# Tuning an antibody Fv against a Streptomyces barrel-like protein

The target is an allene oxide cyclase barrel-like domain-containing protein from Streptomyces.

Target sequence: MDGSGPAPDDLLSLLDVSLHTEERGRIGVPLEDGAEPLVVAEGTVVSLGLTFRLGDAVDGLVFEEEHTRDGRVVDRTRTVLGGFRRGGPYEVWLPPRRLPIGRAHCGLYRVGGRLTDGSGRELARTGHRLRLVHVGATPPPRPTTPPRPAPPSRPAPLTRPAPGA

Starting Fv, numbered sequentially along each chain: VH: QVQLVQSGAEVKKPGASVKVSCKASGYTFTNYYMHWVRQAPGQGLEWMGYIDLFDGDTSYHQNFKDRVTMTRDTSISTAYMELSRLRSDDTAVYYCARHHFVIIRLENDIIWGQGTTVTVSS VL: DIVMSQSPSSLSASVGDRVTITCKSSQSYSKGDPRDLYIAWYQQKPGKSPKLLIYWAFFLDSGVPDRFSGSGSGTDFTLTISSLQPEDFATYYCQQFGGGWTFGQGTKLEIK

Backbone model:
Amino acid sequence: MDGSGPAPDDLLSLLDVSLHTEERGRIGVPLEDGAEPLVVAEGTVVSLGLTFRLGDAVDGLVFEEEHTRDGRVVDRTRTVLGGFRRGGPYEVWLPPRRLPIGRAHCGLYRVGGRLTDGSGRELARTGHRLRLVHVGATPPPRPTTPPRPAPPSRPAPLTRPAPGA
Amino acid sequence: QVQLVQSGAEVKKPGASVKVSCKASGYTFTNYYMHWVRQAPGQGLEWMGYIDLFDGDTSYHQNFKDRVTMTRDTSISTAYMELSRLRSDDTAVYYCARHHFVIIRLENDIIWGQGTTVTVSS
Amino acid sequence: DIVMSQSPSSLSASVGDRVTITCKSSQSYSKGDPRDLYIAWYQQKPGKSPKLLIYWAFFLDSGVPDRFSGSGSGTDFTLTISSLQPEDFATYYCQQFGGGWTFGQGTKLEIK
């Protein structure tokens, strides 16, 4: 089987997807279609968290993310996660990013993601919707408790900025 | 647990070279940068450069570019920093530090070796 | 070329005090550029290697007590210790880690 086919069952088991925000802490991302969009204010610093288990070692794990608005890809990032041994669960946070600021950027986005190995073989997919809101136009949904800083934990880099890049 | 264990203290004469090793243990296969930082007695932290442990690519601070060489041997998970044409003002503690941009929970993304004291005296 | 200007250079405080250390980068970025998040904070005790406290400007490293917090954006960054403990008397460094590494000159936090 060349590297273009789907991965065997259980090579990567995606256990959780979460969005970590500076204001609202952790927000779960449903793994299945039909969920309401996640509502986030413009300029919020966010990091996507991935929790997964591996049935075998993976070399060169990569996460590719696309943001689509009005049927057009408006942003694309590629993050090298590295090599992982069999086991887990591993919890990996992507580089934090500041969501766009400005009324022109507010609205509904589709956010798609792919986990691939070093050969480009797809191991898992993610997907959710994000509604970016203008500050003062629509309050974010109220949490049942005050937003807290995420537990001491780290977002993953947005891209692979090499030291000295 | 992830550790960086550095080679022992060195005493050198001016004009000599020193090669410090930094052995990594107990961690997963991920992309890493190994940075080298020195600290003269009573002074702050001075960045010297890095090596990309995956492909061996290097980037050196201009102050060290003509005297420093950073290498690695992936088969034994060890990085090296060699500083040539030593002067008395190269007396310092030399640290290796591993840097990973991707965050793996329950791990530290920048970890430091214990330091290697290099003394340069006549 | 980046300079990290840290202040104060020394500070005397008592156990229980709230302490703030600031760091200013000579490099600014456009609003929304993620490179203003490339900031770390370290604690260093005599004879010891630096210990990472804060990564990405405001996220605590694993095992760091929650009395430490980081904040800031653009060029101005702050480390806060909300209630000093005896083990917090040390030298603190800020760092920019995008590209090559640049450290602030350090802040020595001493017991009053």

All structures and outcomes here come from computation, and none has been measured in an experiment.

## The edges of the site

The first candidate combines VH D109E in CDR-H3 with VL L60I in CDR-L2. Neither original residue has a stable contact with the target. Predicted affinity is diminished versus the starting Fv, which remains the template, the best design so far. The candidate has no reliable bound pose, and the contacts don't explain why such conservative mutations hurt.

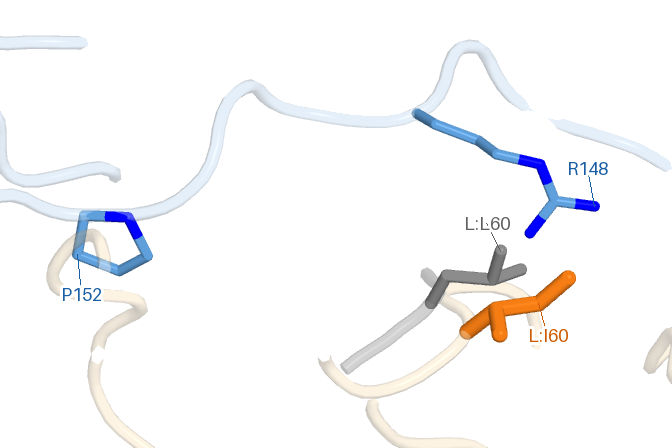
VL L60I near target R148 and P152, with the old side chain in gray, the new one in orange and target residues in blue. In every panel, a dashed line is a polar contact in that particular model; the text counts only contacts that most of the models share.

Next come VL G32L in CDR-L1 and VL G98Y in CDR-L3. VL G32 only grazes target R98, and VL G98 has no regular partner. This binder is a stronger predicted hit and becomes the template. Neither new side chain settles against the target, but the pose moves: VH N31 now meets target G82, while VH Y33 and VH D52 let go of target R160. Replacing flexible glycines may restrict the loops usefully, though neither mutation can be credited alone.

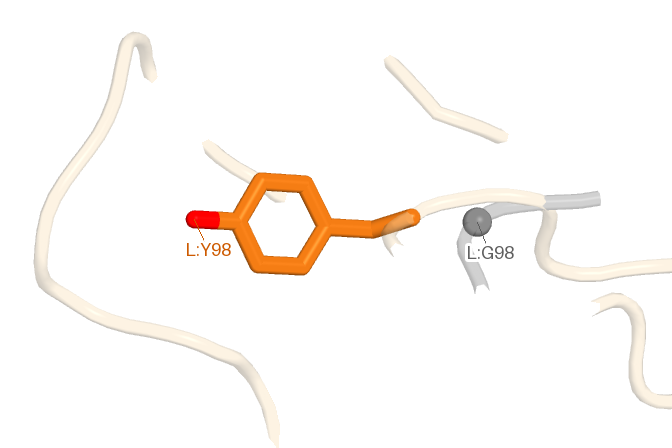
VL G98Y, with no target residue near enough to draw.

## Around target V45 and the P95–R98 stretch

VL D36K reverses the charge of a CDR-L1 aspartate that forms a salt bridge with target R98. Modelled binding comes out far weaker than for the template. No dependable pose emerges, probably because lysine turns an attraction to the arginine into a repulsion.

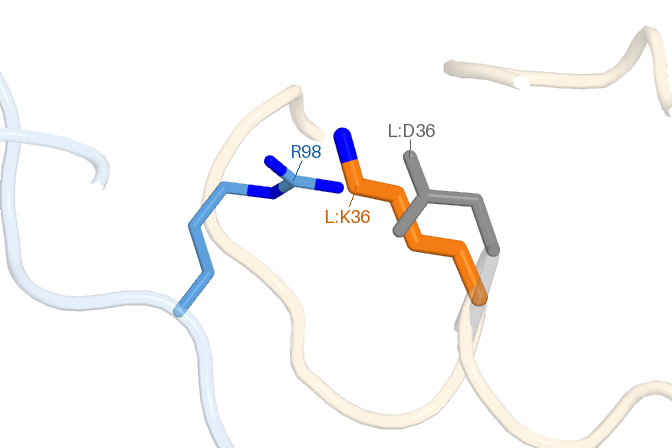
VL D36K beside target R98, overlaid on the template's pose.

Its neighbour VL L37 rests against target V45, P96 and R97. Here the mutation is VL L37I, which is predicted to hurt binding badly. The Fv can no longer be placed with confidence. Isoleucine is the same size as leucine but branches closer to the backbone, so this patch seems to need a particular shape as well as hydrophobicity.

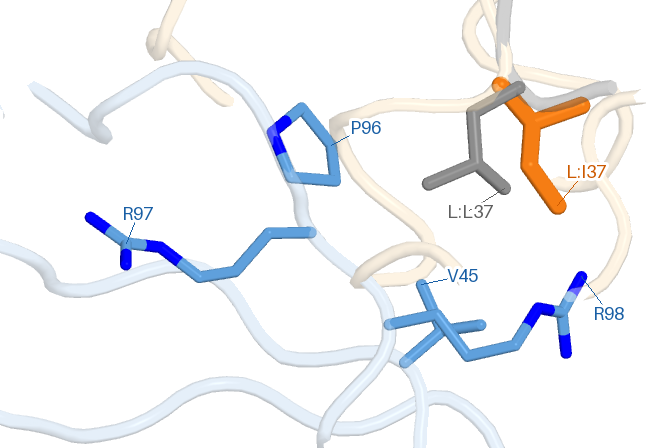
VL L37I with target V45, P96, R97 and R98, overlaid on the template's pose.

VH F29E in CDR-H1 is paired with VL W56I in CDR-L2. VH F29 has no lasting target contact, whereas VL W56 lies against target P95 and P96. In this variant, predicted recognition is much poorer and the pose is uncertain. Aromatic faces stack well on proline rings, making the lost tryptophan a plausible cause, but a new charge at VH 29 could also disturb its loop.

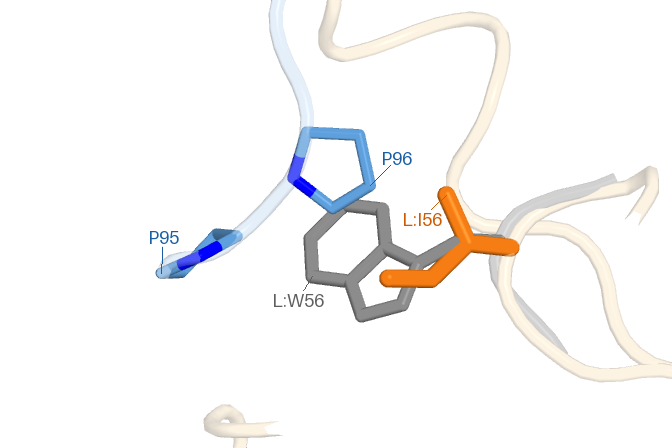
VL W56I with target P95 and P96, overlaid on the template's pose.

The binder is next altered by VH T28Q and VL F58R. VH T28, in CDR-H1, has no consistent partner, while VL F58, in CDR-L2, leans on target E22. The computed grip is greatly loosened. Arginine might look like a natural match for glutamate, yet no convincing pose results. Losing the ring may be the problem, although the VH mutation could contribute.

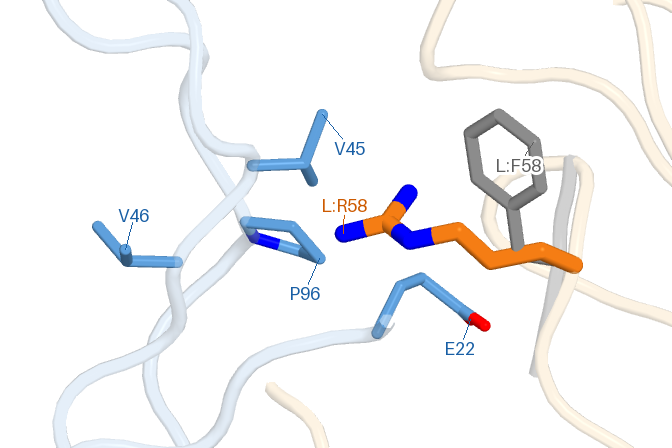
VL F58R among target E22, V45, V46 and P96, overlaid on the template's pose.

VL F58W changes only that phenylalanine beside target E22. Predicted affinity is sharply diminished versus the template, again without a trustworthy pose. Being aromatic is apparently not enough. Both replacements tried here are larger than phenylalanine, which suggests limited room.

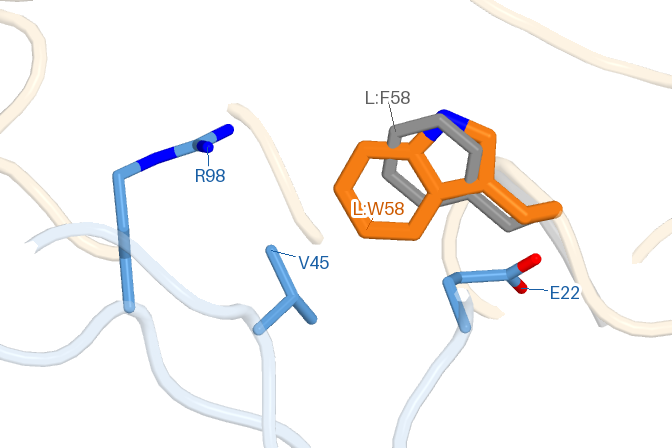
VL F58W near target E22, V45 and R98, overlaid on the template's pose.

## The VH loops and their neighbours

VH F29Y adds a hydroxyl to a CDR-H1 ring that makes no sustained contact with the target. The result is a stronger predicted hit and becomes the template, keeping VL G32L and VL G98Y. The tyrosine has no stable contact either, but the Fv repositions. VH T30 hydrogen-bonds to target D59, and VH D52 forms salt bridges with target R154 and R160, so the benefit looks indirect.

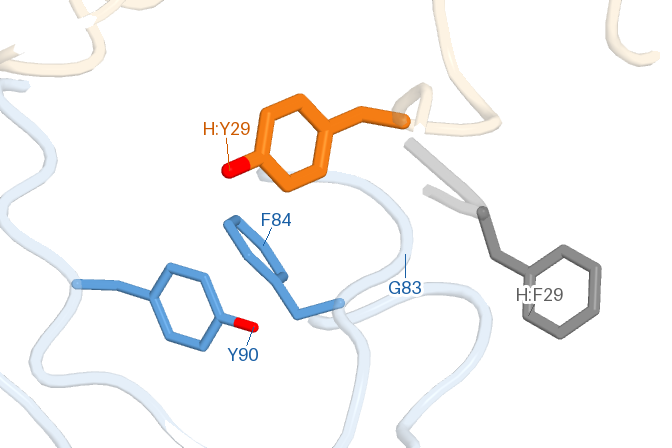
VH F29Y near target G83, F84 and Y90, with the preceding binder overlaid on the candidate's pose.

VH F101V shrinks a CDR-H3 residue that only brushes target P95. Computed binding comes out far weaker than for the template. In the shifted pose, valine skims target T79, V80 and P95 without packing firmly. The sparse contacts hardly explain so large a loss, but the phenylalanine may help shape the loop.

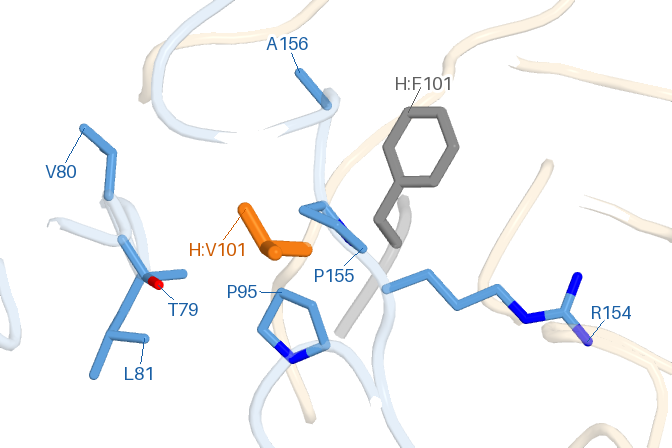
VH F101V with nearby target residues including T79, V80, L81 and P95.

Another candidate carries VH Y27F, VH N31Y and VL L37F. In CDR-H1, VH Y27 hydrogen-bonds to the backbone of target G83 and F84 and lies against target F84 and R85, while VH N31 meets target V80 and G82. VL L37 sits on target V45 and R97. Together, the mutations are predicted to hurt binding severely.

As the pose changes, VH Y31 reaches target D59, G60, V80 and P155, but VH F27 disengages and VL F37 only grazes target V45. The links from VH T30 to target D59 and from VL D36 to target R98 also disappear. The missing hydroxyl at VH 27 and a poor fit at VL 37 are both reasonable suspects.

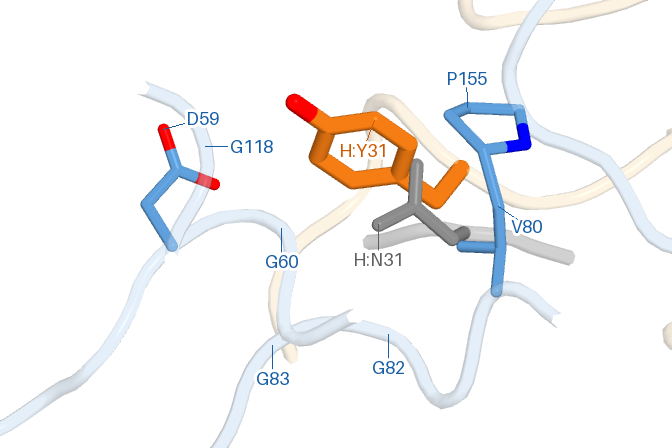
VH N31Y amid target residues including D59, G60, V80, G82 and P155.

VH D52F replaces the CDR-H2 aspartate that pairs with target R154 and R160. In this variant, modelled recognition is poorer. Phenylalanine lies against target R154, the pose shifts, and VH T30 loses its hydrogen bond to target D59. A ring against arginine probably repays only part of the lost charge attraction.

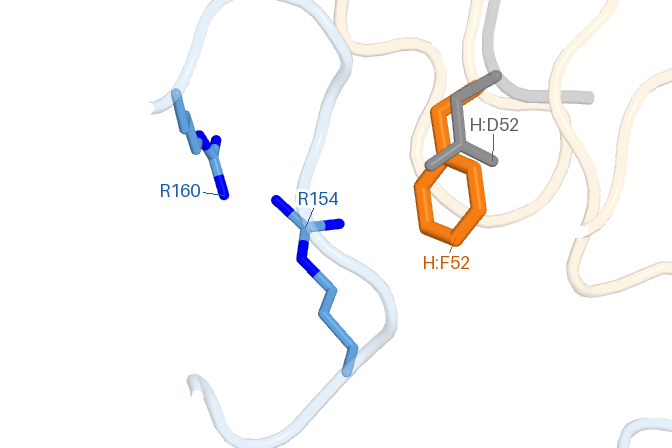
VH D52F beside target R154 and R160.

The binder is then altered by VH Y27N, VL W56P and VL Y98T. VH Y27 engages the target's G83–R85 loop, VL W56 covers target P95 and P96, and VL Y98 has no firm contact. The predicted grip is much looser, with no reliable pose. Stripping aromatic packing from separate patches likely matters, and proline may distort CDR-L2, but the effects can't be separated.

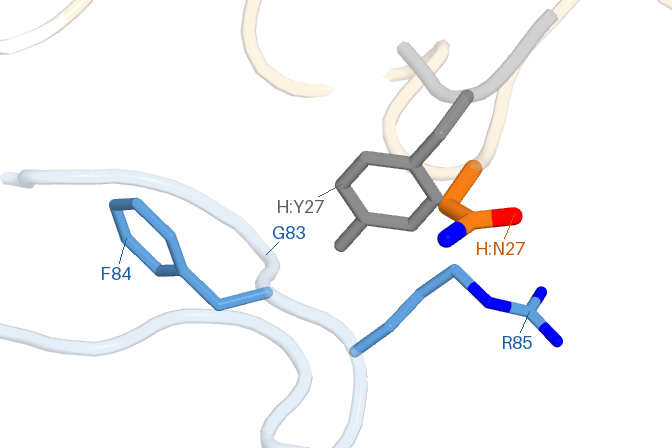
VH Y27N with target G83, F84 and R85, overlaid on the template's pose.

VH Y50D and VH D52E in CDR-H2 come with VH R105Y in CDR-H3. VH Y50 has no steady partner, and VH D52 pairs with target R154 and R160. VH R105 hydrogen-bonds to target E91, backbone to backbone, and rests against target E91 and W93. Expected affinity is greatly diminished versus the template, and the pose is unresolved. Tyrosine could in principle keep the backbone bond, but may suit this surface less than a flexible, positive arginine does. The acids placed close together in CDR-H2 could equally be responsible.

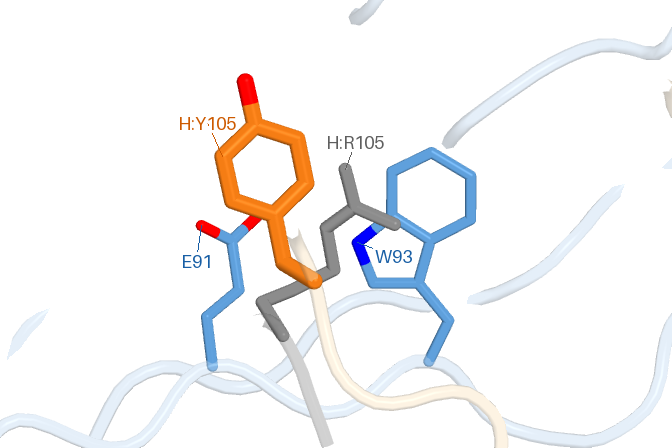
VH R105Y beside target E91 and W93.

## The rim of the interface

VL Y38W enlarges a CDR-L1 residue with no persistent target contact. This binder is a far weaker predicted hit than the template. Tryptophan gains no stable contact, the pose moves, and VH T30 parts from target D59. Direct contacts say little here, though the larger ring may crowd neighbouring loops.

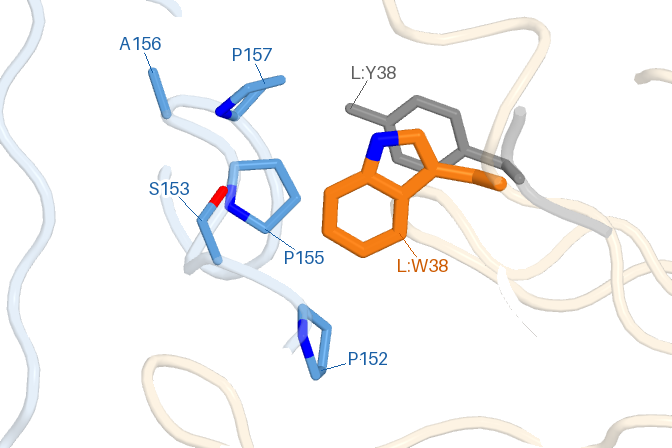
VL Y38W near target P152, S153, P155, A156 and P157.

VH F54D in CDR-H2, VH L106D in CDR-H3 and VL L60W in CDR-L2 are tried together. VH F54 just brushes target R160, and neither leucine holds on to the target. Predicted binding comes out stronger than for the template, and all three mutations are kept.

VL W60 now packs against target R24 and W93, VH D106 grazes target P89, and VH D54 has no stable partner. The adjusted pose brings VL F59 onto target V45, while VH T30 releases target D59 and VH D52 releases target R154. Tryptophan's broad ring suits both arginine and aromatic neighbours and plausibly extends the interface, but the aspartates may share the credit.

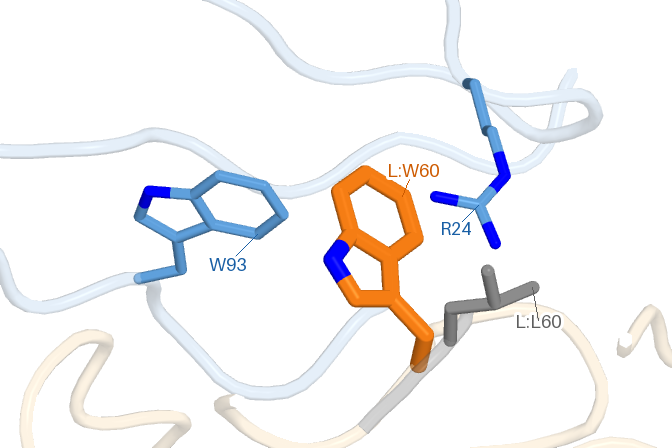
VL L60W with target R24 and W93.

## What the target wants

The best design overall carries VH F29Y, VH F54D, VH L106D, VL G32L, VL L60W and VL G98Y. It has a confidently modelled interface and is predicted to bind far better than the start.

Its sequence: VH: QVQLVQSGAEVKKPGASVKVSCKASGYTYTNYYMHWVRQAPGQGLEWMGYIDLDDGDTSYHQNFKDRVTMTRDTSISTAYMELSRLRSDDTAVYYCARHHFVIIRDENDIIWGQGTTVTVSS VL: DIVMSQSPSSLSASVGDRVTITCKSSQSYSKLDPRDLYIAWYQQKPGKSPKLLIYWAFFWDSGVPDRFSGSGSGTDFTLTISSLQPEDFATYYCQQFYGGWTFGQGTKLEIK

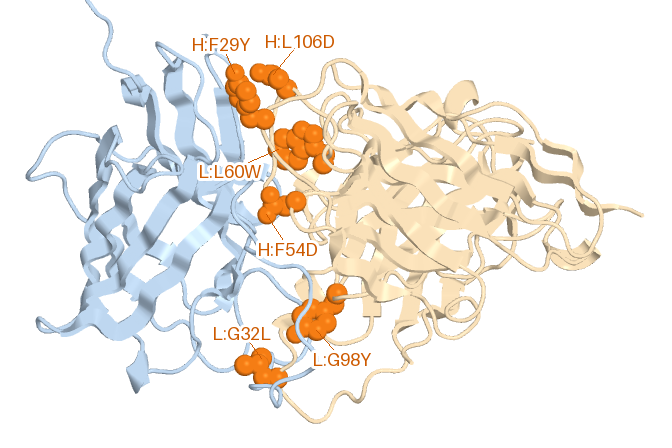
The whole final complex, with the target in pale blue, the binder in pale orange and side chains that differ from the start as orange spheres.

The predictions favor a CDR-H3 that pairs with the target's strand, through backbone hydrogen bonds from VH I103 to target W93 and from VH R105 to target E91, with hydrophobic VH V102 and VH I104 alongside. They also favor an aromatic CDR-L2: VL W56 on target P95 and P96, VL F58 on target E22 and V45, and VL F59 and VL W60 around target W93. Leucine suits VL 37, and tyrosine suits VH 29, which ends up against target G83 and F84.

Aspartate is preferred at VL 36, facing target R98, and at VH 52, facing target R160, although the latter's salt bridges come and go among improved candidates.

The predictions argue against reversing the charge at VL 36, changing the branching at VL 37, enlarging VL F58 or VL Y38, and shrinking VH F101. Keeping VH Y27 and VL W56 also looks prudent, though that evidence comes only from combined mutations. Against this target, a residue with little direct contact is not necessarily free to change.